Engineer: The target is an anti-sigma factor antagonist from Acetobacteraceae.

Target sequence: MDLAFETLPSGALCIALTGRLDITGASAVELRFTALAAGHKAVVVDMDGVEFMASMGLRLLVMAARAANSKGGRLVLWRPRPVVADVITTSGLDALLPMVTELSEAESRVQA

Starting nanobody, numbered sequentially: EVQLVESGGGLVQAGGSLRLSCVASGIGANLDLMAWYRQPPGNERDWVATILGDVEVYADSVKGRFTVSRDNAKNTLYLQMNSLEPEDTATYYCWDVDRNIWGQGTLVTVSS

In silico complex, binder last:
């Protein structure tokens, strides 16, 4: 599991995750992901590189989204693959983890 | 291998309460990410509630009336259903999201 980030023109932070968000993968990026997400009100998480996600990965994302919401900010998932999106939807966690397919929509959502 | 068995369903008058149980058996059962679904007669399964660690999320139709909880010592997931309405009539299923394991279901019938 690898993590990269950049600031988008809108001022939102884009965090790109690549690999598996299982116990090992989530643990490998937890400190960096949490620190980056905590430092920004508008966070876009690029999920295109995430091949698989288990409950530890979900917990990481949910806790970051809750932290952003508590500061009046937003976190949005951009382009999760179908297998990842299905887990979020069927577990009802999509209310906490909004998912979009287009970057422009992701930027609009986190600035709302 | 983990198995889930729901119980506690039955016939109840509108306005009444029921508590459903979902007992997990098997080595290393972990109830960290669990969901309740229901299937009304003649309809598809609908999401009811999810518990992930300390986080609880509910479908809008049950917010304020239903509470999900778990007892790790008993490997049991609960659904407390209050202020029951005829529209709550369904077979209720628990789901272990990580393992993709469903229970057999327990029927709840709410009479007017």
């Amino acid at each position: 599991m690898d993590l990269a980030f950049e600031t988008l023109p809108s001022g939102a932070l884009c965090i790109a995750l690549t690999g598996r968000l299982d116990i090992t993968g989530a643990s490998a990026v937890e400190l960096r992901f949490t620190a980056l997400a905590a430092g920004h009100k508008a966070v876009v998480v690029d999920m295109d590189g995430v091949e698989f996600m288990a409950s530890m990965g979900l917990r990481l994302l949910v806790m970051a989204a809750r932290a952003a919401n508590s500061k009046g900010g937003r976190l949005v998932l951009w382009r999760p693959r179908p297998v990842v999106a299905d887990v979020i939807t069927t577990s009802g966690l999509d209310a906490l983890l909004p998912m979009v397919t287009e970057l422009s929509e992701a930027e609009s959502r986190v600035q709302a | 291998e983990v198995q889930l068995v729901e119980s506690g369903g039955g016939l109840v008058q509108a306005g009444g309460s029921l508590r459903l149980s979902c007992v997990a058996s098997g080595i290393g059962a972990n109830l960290d990410l669990m969901a309740w679904y229901r299937q009304p007669p003649g309809n598809e399964r609908d999401w009811v509630a999810t518990i992930l660690g300390d986080v609880e999320v509910y479908a809008d139709s049950v917010k304020g009336r239903f509470t999900v909880s778990r007892d790790n010592a008993k490997n049991t997931l609960y659904l407390q259903m209050n202020s029951l309405e005829p529209e709550d009539t369904a077979t209720y299923y628990c789901w272990d999201v990580d393992r993709n394991i469903w229970g057999q279901g327990t029927l709840v019938t709410v009479s007017s």

Analyst: All structures, and all verdicts on whether binding rises, falls or holds, are computed rather than measured.

Engineer: The first step combines p.Asp32Glu, p.Leu33Met, p.Thr50Ser and p.Asp98Val in the nanobody. What happens?

Analyst: Predicted affinity decreases sharply, and the complex cannot be modelled reliably. Originally, binder Asp32 forms a salt bridge with target Arg59, Leu33 rests against target Ser55, and Thr50 hydrogen-bonds to the backbone of target Ser91. Binder Asp98 hydrogen-bonds to Ser55, which valine's side chain cannot do, but blame cannot be assigned. The starting design remains the reference.

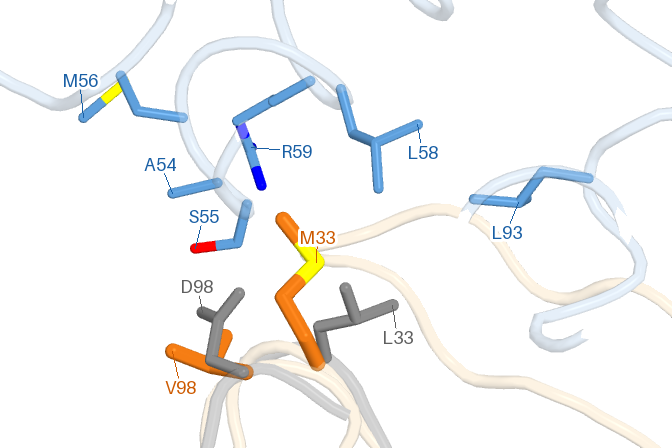
Changes p.Asp98Val and p.Leu33Met on the earlier pose near target Ser55, with old side chains gray, new ones orange and target residues blue. The close-ups each come from a single predicted structure, whose polar contacts are dashed; the text follows the consensus of the predictions, so the two can differ.

Engineer: What about p.Asp32Arg, p.Leu52Tyr, p.Asp54Gly and p.Trp95Tyr?

Analyst: The variant is predicted to bind far worse, with no trustworthy placement. Arginine at binder position 32 could repel the former partner, target Arg59. Also disturbed are binder Leu52, against target Leu58, Arg59 and Val62, and binder Trp95, against target Thr90. Binder Asp54 has no stable contact to lose.

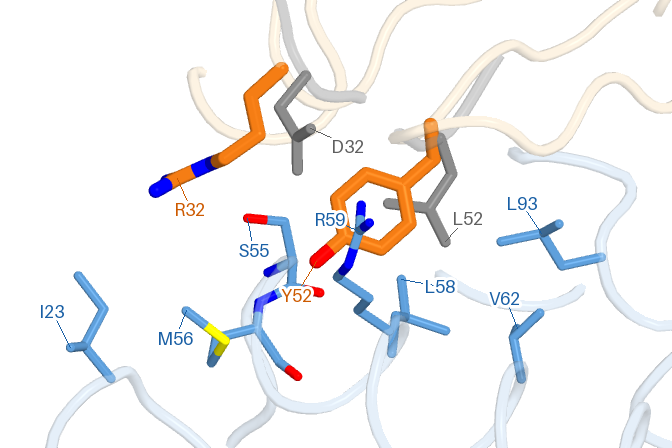
Changes p.Leu52Tyr and p.Asp32Arg on the earlier pose near target Leu58, Arg59 and Val62.

Engineer: And p.Asp32Trp, p.Thr50Leu, p.Val55Leu and p.Trp95Ser?

Analyst: The predicted effect is strongly negative, again leaving the pose uncertain. The binder gives up Asp32's charge, Thr50's hydroxyl and Trp95's ring, and enlarges Val55, which lies against target Val62 and Arg66. Any of these could matter.

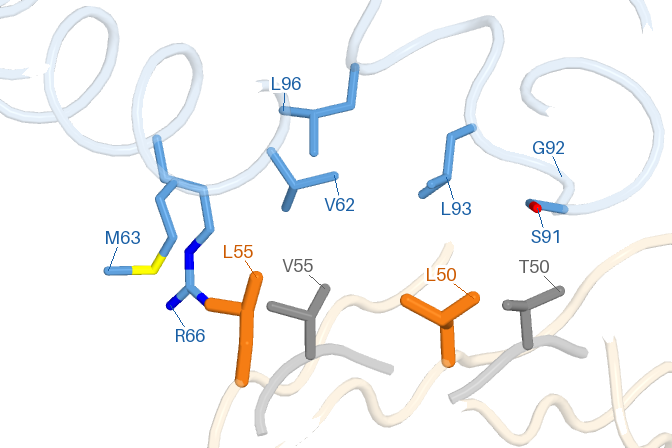
Changes p.Val55Leu and p.Thr50Leu near target Val62, Arg66 and Ser91.

Engineer: How do p.Gly53Trp, p.Val55Gln, p.Tyr58Ile and p.Val97Met fare?

Analyst: Predicted affinity increases, making this the reference. In CDR2, where glycine made no lasting contact, binder Trp53 covers target Ser55, Met56 and Arg59 and hydrogen-bonds to Ser55. Binder Gln55 hydrogen-bonds to target Arg66, which valine only leaned on. In CDR3, Met97 settles against target Thr90 and Ser91, while binder position 58 stays out of contact. The salt bridge to target Arg59 passes from binder Asp32 to Asp54. Added packing and hydrogen bonding plausibly share the credit.

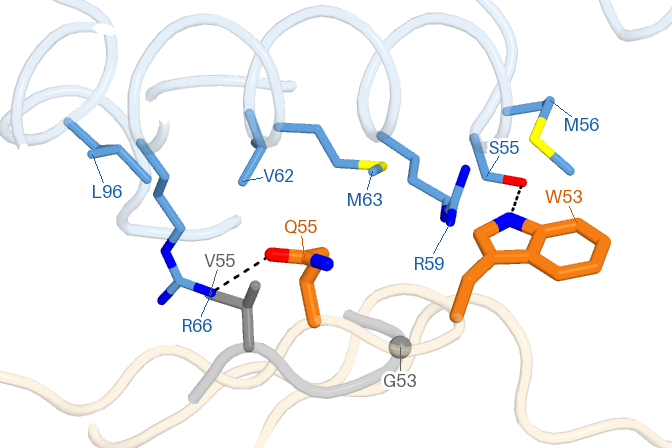
Changes p.Val55Gln and p.Gly53Trp near target Ser55, Met56, Arg59 and Arg66.

Engineer: What does p.Val57Ile do alone?

Analyst: It is computed to be favorable and is carried forward. Either side chain at this CDR2 position touches target Leu93, and binder Thr50 now also sits snugly against target Ser91. The extra carbon may improve the local fit in this particular design.

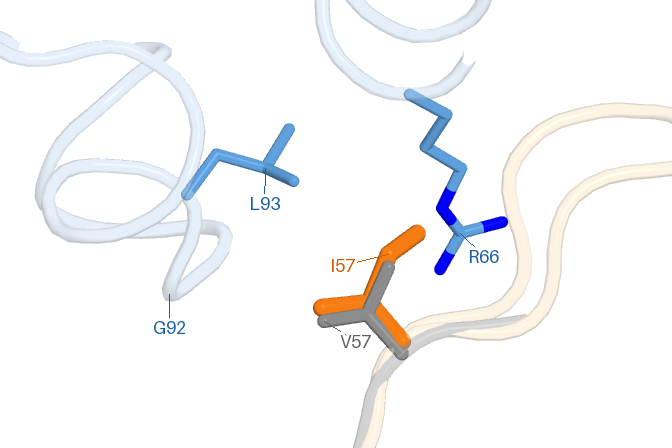
Change p.Val57Ile near target Gly92 and Leu93.

Engineer: And p.Asn30Arg?

Analyst: Predicted affinity is essentially unchanged, so the reference stays. Neither side chain at this CDR1 position engages the target, leaving the new charge without a partner there.

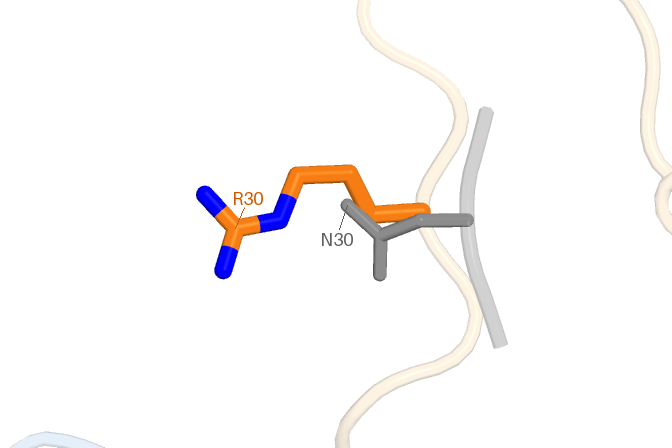
Change p.Asn30Arg, with no target residue close enough to draw.

Engineer: Suppose p.Asn30Arg comes with p.Leu33Gly, p.Leu52Trp and p.Asn100Thr.

Analyst: That design is predicted to bind better and becomes the reference. Binder Trp52 retains leucine's contacts with target Leu58, Arg59 and Val62 and also reaches Leu93, while binder Trp53 gains target Ile23. Binder Gly33 only grazes target Ser55, and positions 30 and 100 make no firm contact. A broad ring suits this largely hydrophobic patch, and trimming Leu33 may make room, but neither contribution is isolated.

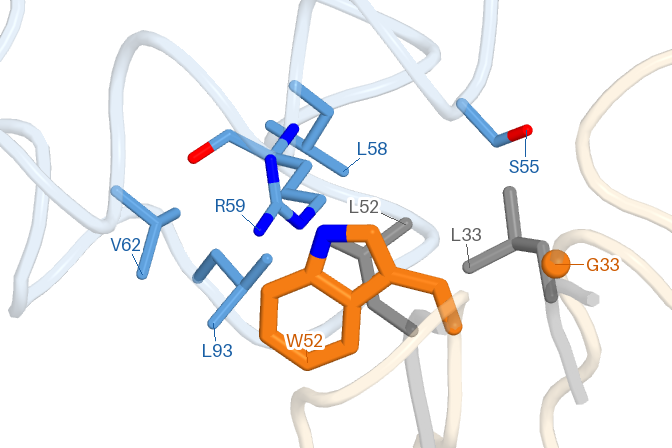
Changes p.Leu52Trp and p.Leu33Gly near target Ser55, Leu58, Val62 and Leu93.

Engineer: Next, p.Asp32Asn, p.Thr50Gln, p.Gln55Arg and p.Asp98Val?

Analyst: The set is computed to be highly unfavorable, with no dependable pose. Binder Asp32 hardly meets the target by now. Likelier causes are losing Asp98's bonds to target Ser55, replacing compact Thr50 beside target Ser91, or putting a positive charge where Gln55 bonded to target Arg66.

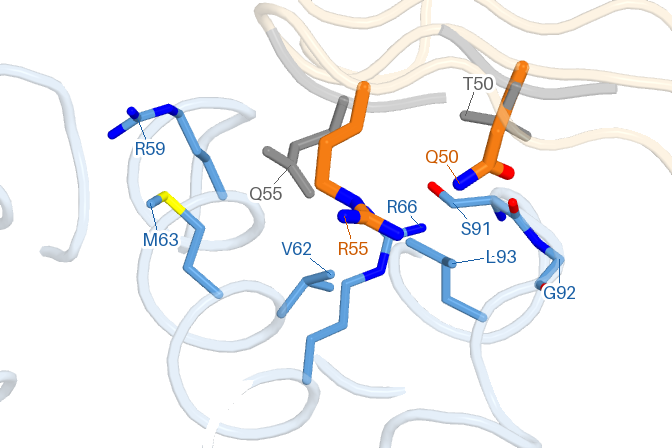
Changes p.Gln55Arg and p.Thr50Gln on the earlier pose near target Arg66 and Ser91.

Engineer: What about p.Leu31Gln with p.Ile57Val?

Analyst: The predicted effect is neutral, and neither is kept. Binder position 31 stays clear of the target, and Val57 touches target Leu93 as isoleucine does. Isoleucine's earlier advantage may depend on its surroundings.

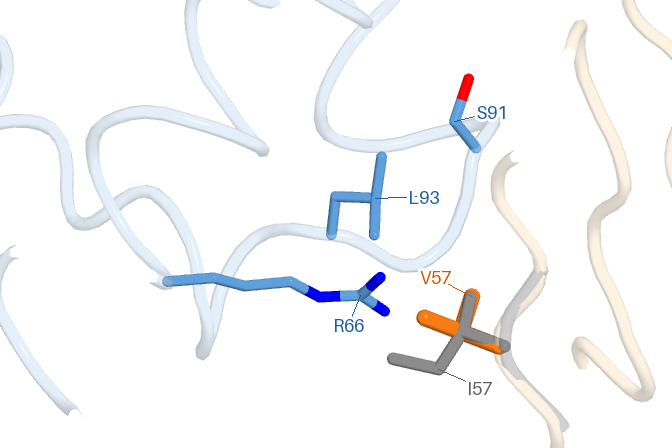
Change p.Ile57Val near target Leu93.

Engineer: And p.Trp52Leu, p.Trp53Gly, p.Glu56Thr and p.Met97Gly?

Analyst: Predicted affinity decreases steeply. Binder Leu52 falls short of target Leu93, and Gly53 abandons Trp53's contacts with target Ile23, Ser55 and Met56. Binder Gly97 loses methionine's packing, by now against target Ser55, Leu58 and Val87. The backbone hydrogen bond between binder Glu56 and target Arg66 also goes, as does Asp54's salt bridge. Stripping so much buried surface probably loosens the whole interface.

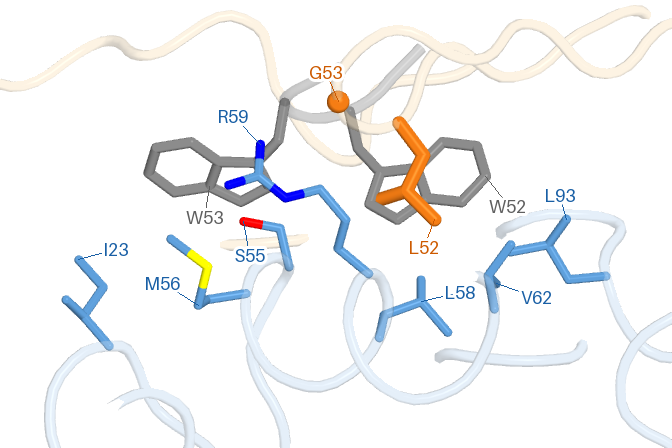
Changes p.Trp52Leu and p.Trp53Gly near target Ile23, Met56, Arg59 and Leu93.

Engineer: How about p.Asp32Ser with p.Asp98Tyr?

Analyst: The pair is predicted to bind much worse, and no convincing complex emerges. Binder Asp32 only brushes target Ser55, whereas Asp98 bonds to both its side chain and backbone. That makes the bulky tyrosine the stronger suspect.

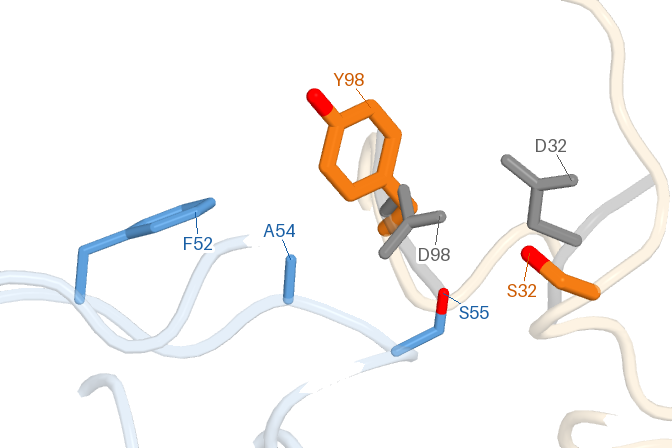
Changes p.Asp98Tyr and p.Asp32Ser on the earlier pose near target Ala54 and Ser55.

Engineer: What comes of p.Met34Gly with p.Ile57Val?

Analyst: The predicted effect is positive, and both enter the reference. The contacts do not explain it: binder position 34 is out of contact either way, Val57 still meets target Leu93, and binder Met97 actually loses target Val87. An indirect effect on loop shape is conceivable.

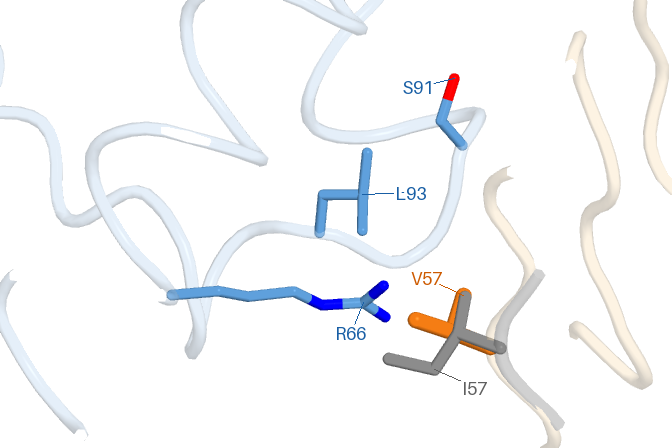
Change p.Ile57Val beside target Ser91 and Leu93.

Engineer: And p.Thr100Asp?

Analyst: Predicted binding holds steady, so threonine stays. Binder Thr100, in CDR3, only skims target Val87, and aspartate gives up that marginal contact at no apparent cost.

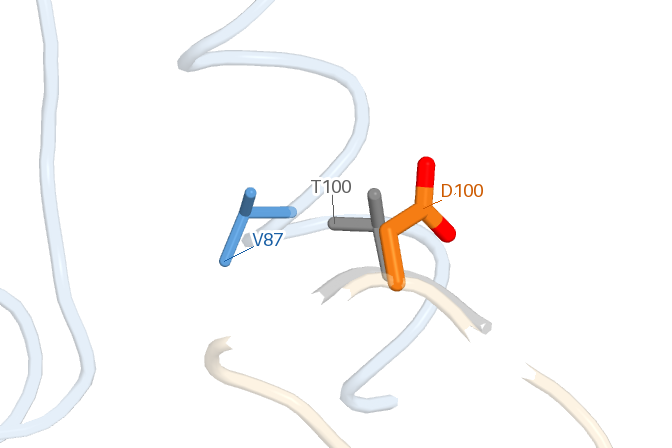
Change p.Thr100Asp near target Val87.

Engineer: What if p.Trp52Leu, p.Trp53Gly, p.Gln55Val and p.Ile58Tyr restore those starting residues?

Analyst: The combination is computed to be unfavorable. Binder Leu52 misses target Val62 and Leu93, and Gly53 merely grazes target Met56. Binder Val55 lies against target Arg59 and Met63 but forfeits the Arg66 hydrogen bond, while Tyr58 stays out of contact. This supports the tryptophans and glutamine as a group.

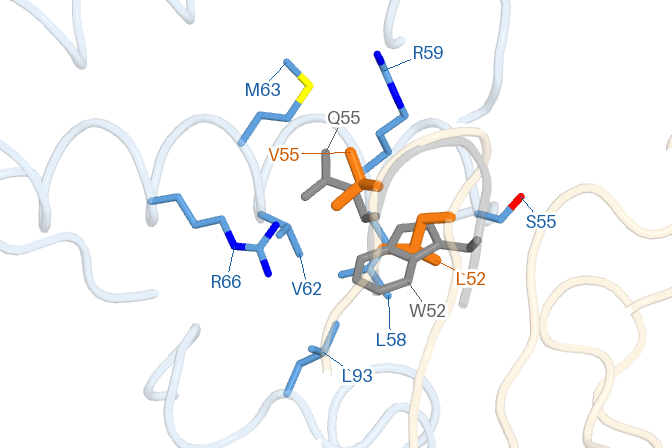
Changes p.Trp52Leu and p.Gln55Val near target Val62, Met63, Arg66 and Leu93.

Engineer: What does p.Thr100Gly do?

Analyst: It leaves predicted affinity about level and is not adopted. The faint contact with target Val87 vanishes, suggesting again that this binder side chain contributes little.

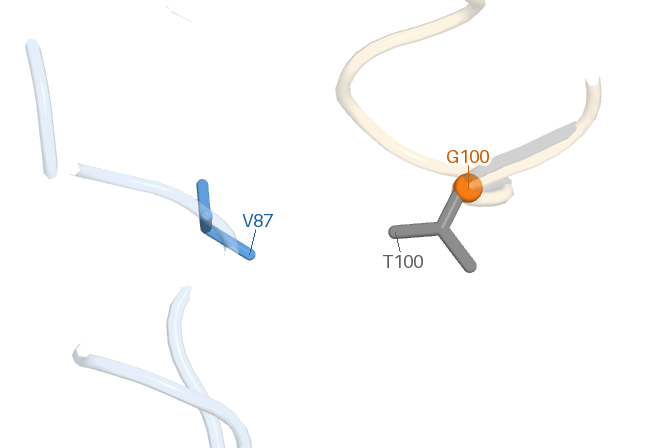
Change p.Thr100Gly near target Val87.

Engineer: And p.Trp53Asp with p.Glu56Thr?

Analyst: Predicted affinity decreases greatly. Binder Asp53 forms a salt bridge with target Arg59, but binder Asp54 loses its own, so the bridge merely moves. Meanwhile the ring's contacts with target Ile23, Ser55 and Met56 disappear, and binder Thr56 lacks the backbone hydrogen bond to target Arg66. A relocated charge pair apparently cannot repay those losses.

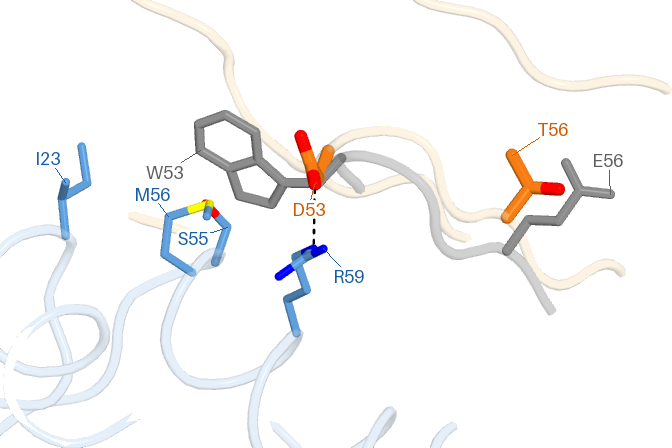
Changes p.Trp53Asp and p.Glu56Thr, with target Ile23, Ser55, Met56 and Arg59.

Engineer: How do p.Asp54Tyr, p.Gln55Leu, p.Asp98Gly and p.Thr100Ile turn out?

Analyst: Their predicted effect is heavily negative. Binder Tyr54 trades the salt bridge with target Arg59 for a hydrogen bond to Arg66, which binder Leu55 now touches without bonding. Binder Gly98 lets go of target Ser55, Ile100 makes no contact, and framework Trp47 loses target Ser91. The binder seems to shift as its polar anchors go, and new contacts by Trp52 and Trp53 do not compensate.

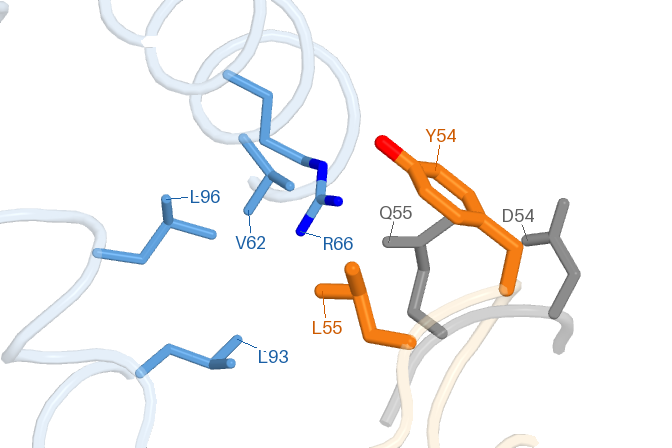
Changes p.Gln55Leu and p.Asp54Tyr near target Val62 and Arg66, with the old binder laid onto the new pose.

Engineer: What about p.Asp98Leu alone?

Analyst: It is predicted to bind worse. Leucine is similar in size but cannot accept the hydrogen bonds from target Ser55, and it makes no lasting contact. Binder Trp53 also slips off target Ile23. This isolates a contribution from Asp98, consistent with the poor predictions for variants carrying valine, tyrosine or glycine there.

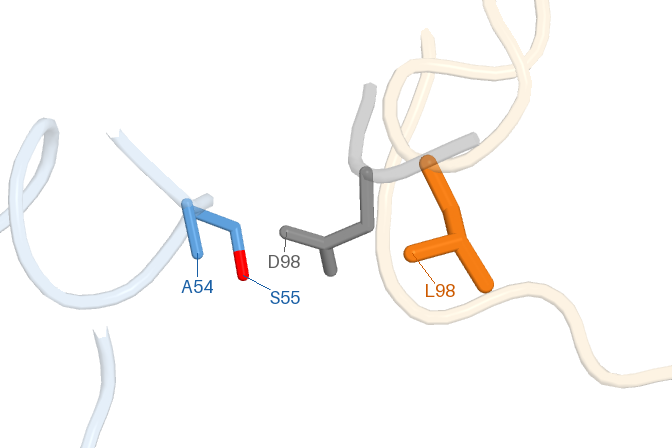
Change p.Asp98Leu near target Ala54 and Ser55.

Engineer: And p.Asp54Glu?

Analyst: Predicted affinity is about the same, so aspartate stays. Binder Glu54 preserves both the packing and the salt bridge with target Arg59, whose flexible side chain presumably accommodates either length.

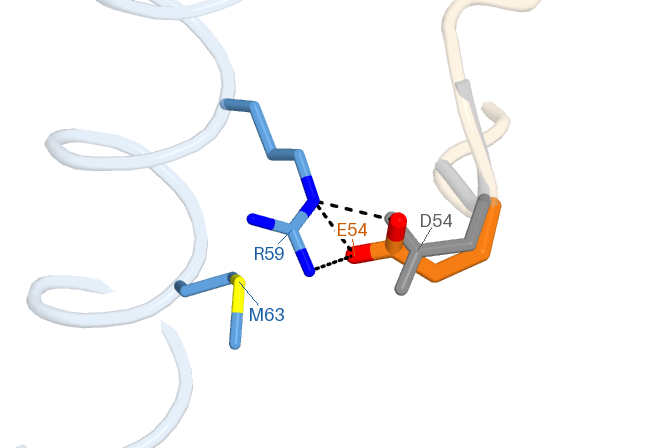
Change p.Asp54Glu near target Arg59 and Met63.

Engineer: Which design is best overall?

Analyst: The reference from step twelve, which is predicted to bind far better than the start, with a confidently modelled interface. It carries p.Asn30Arg, p.Leu33Gly, p.Met34Gly, p.Leu52Trp, p.Gly53Trp, p.Val55Gln, p.Tyr58Ile, p.Val97Met and p.Asn100Thr.

Final sequence: EVQLVESGGGLVQAGGSLRLSCVASGIGARLDGGAWYRQPPGNERDWVATIWWDQEVIADSVKGRFTVSRDNAKNTLYLQMNSLEPEDTATYYCWDMDRTIWGQGTLVTVSS

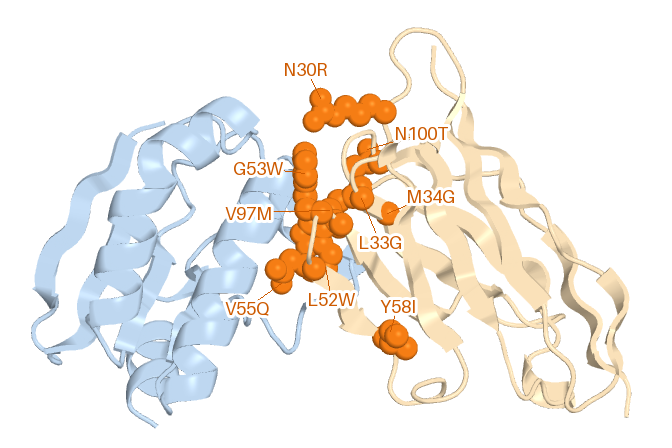
The final complex, with the target pale blue, the binder pale orange and side chains that differ from the start as orange spheres.

Engineer: What does this target want from a binder?

Analyst: The predictions favor large aromatic side chains at binder positions 52 and 53, covering the target's helical surface from Ser55 to Val62 and reaching Ile23 and Leu93. They favor polar partners around that patch: Asp98 for target Ser55, aspartate or glutamate at 54 for target Arg59, and Gln55 and the backbone at 56 for target Arg66. Binder Met97 adds packing against target Leu58, and valine or isoleucine at 57 meets target Leu93. Binder Tyr37, Trp47, Thr50, Trp95 and Trp102 hold the target's Thr90 to Gly92 stretch through packing and hydrogen bonds to its backbone, though none is tested alone.

Binder positions 30 and 100 appear tolerant. The predictions argue against replacing Asp98 with a nonpolar residue and, from combined changes only, against shrinking the CDR2 tryptophans, disturbing Asp32 or Thr50, or facing the target's arginines with positive charge.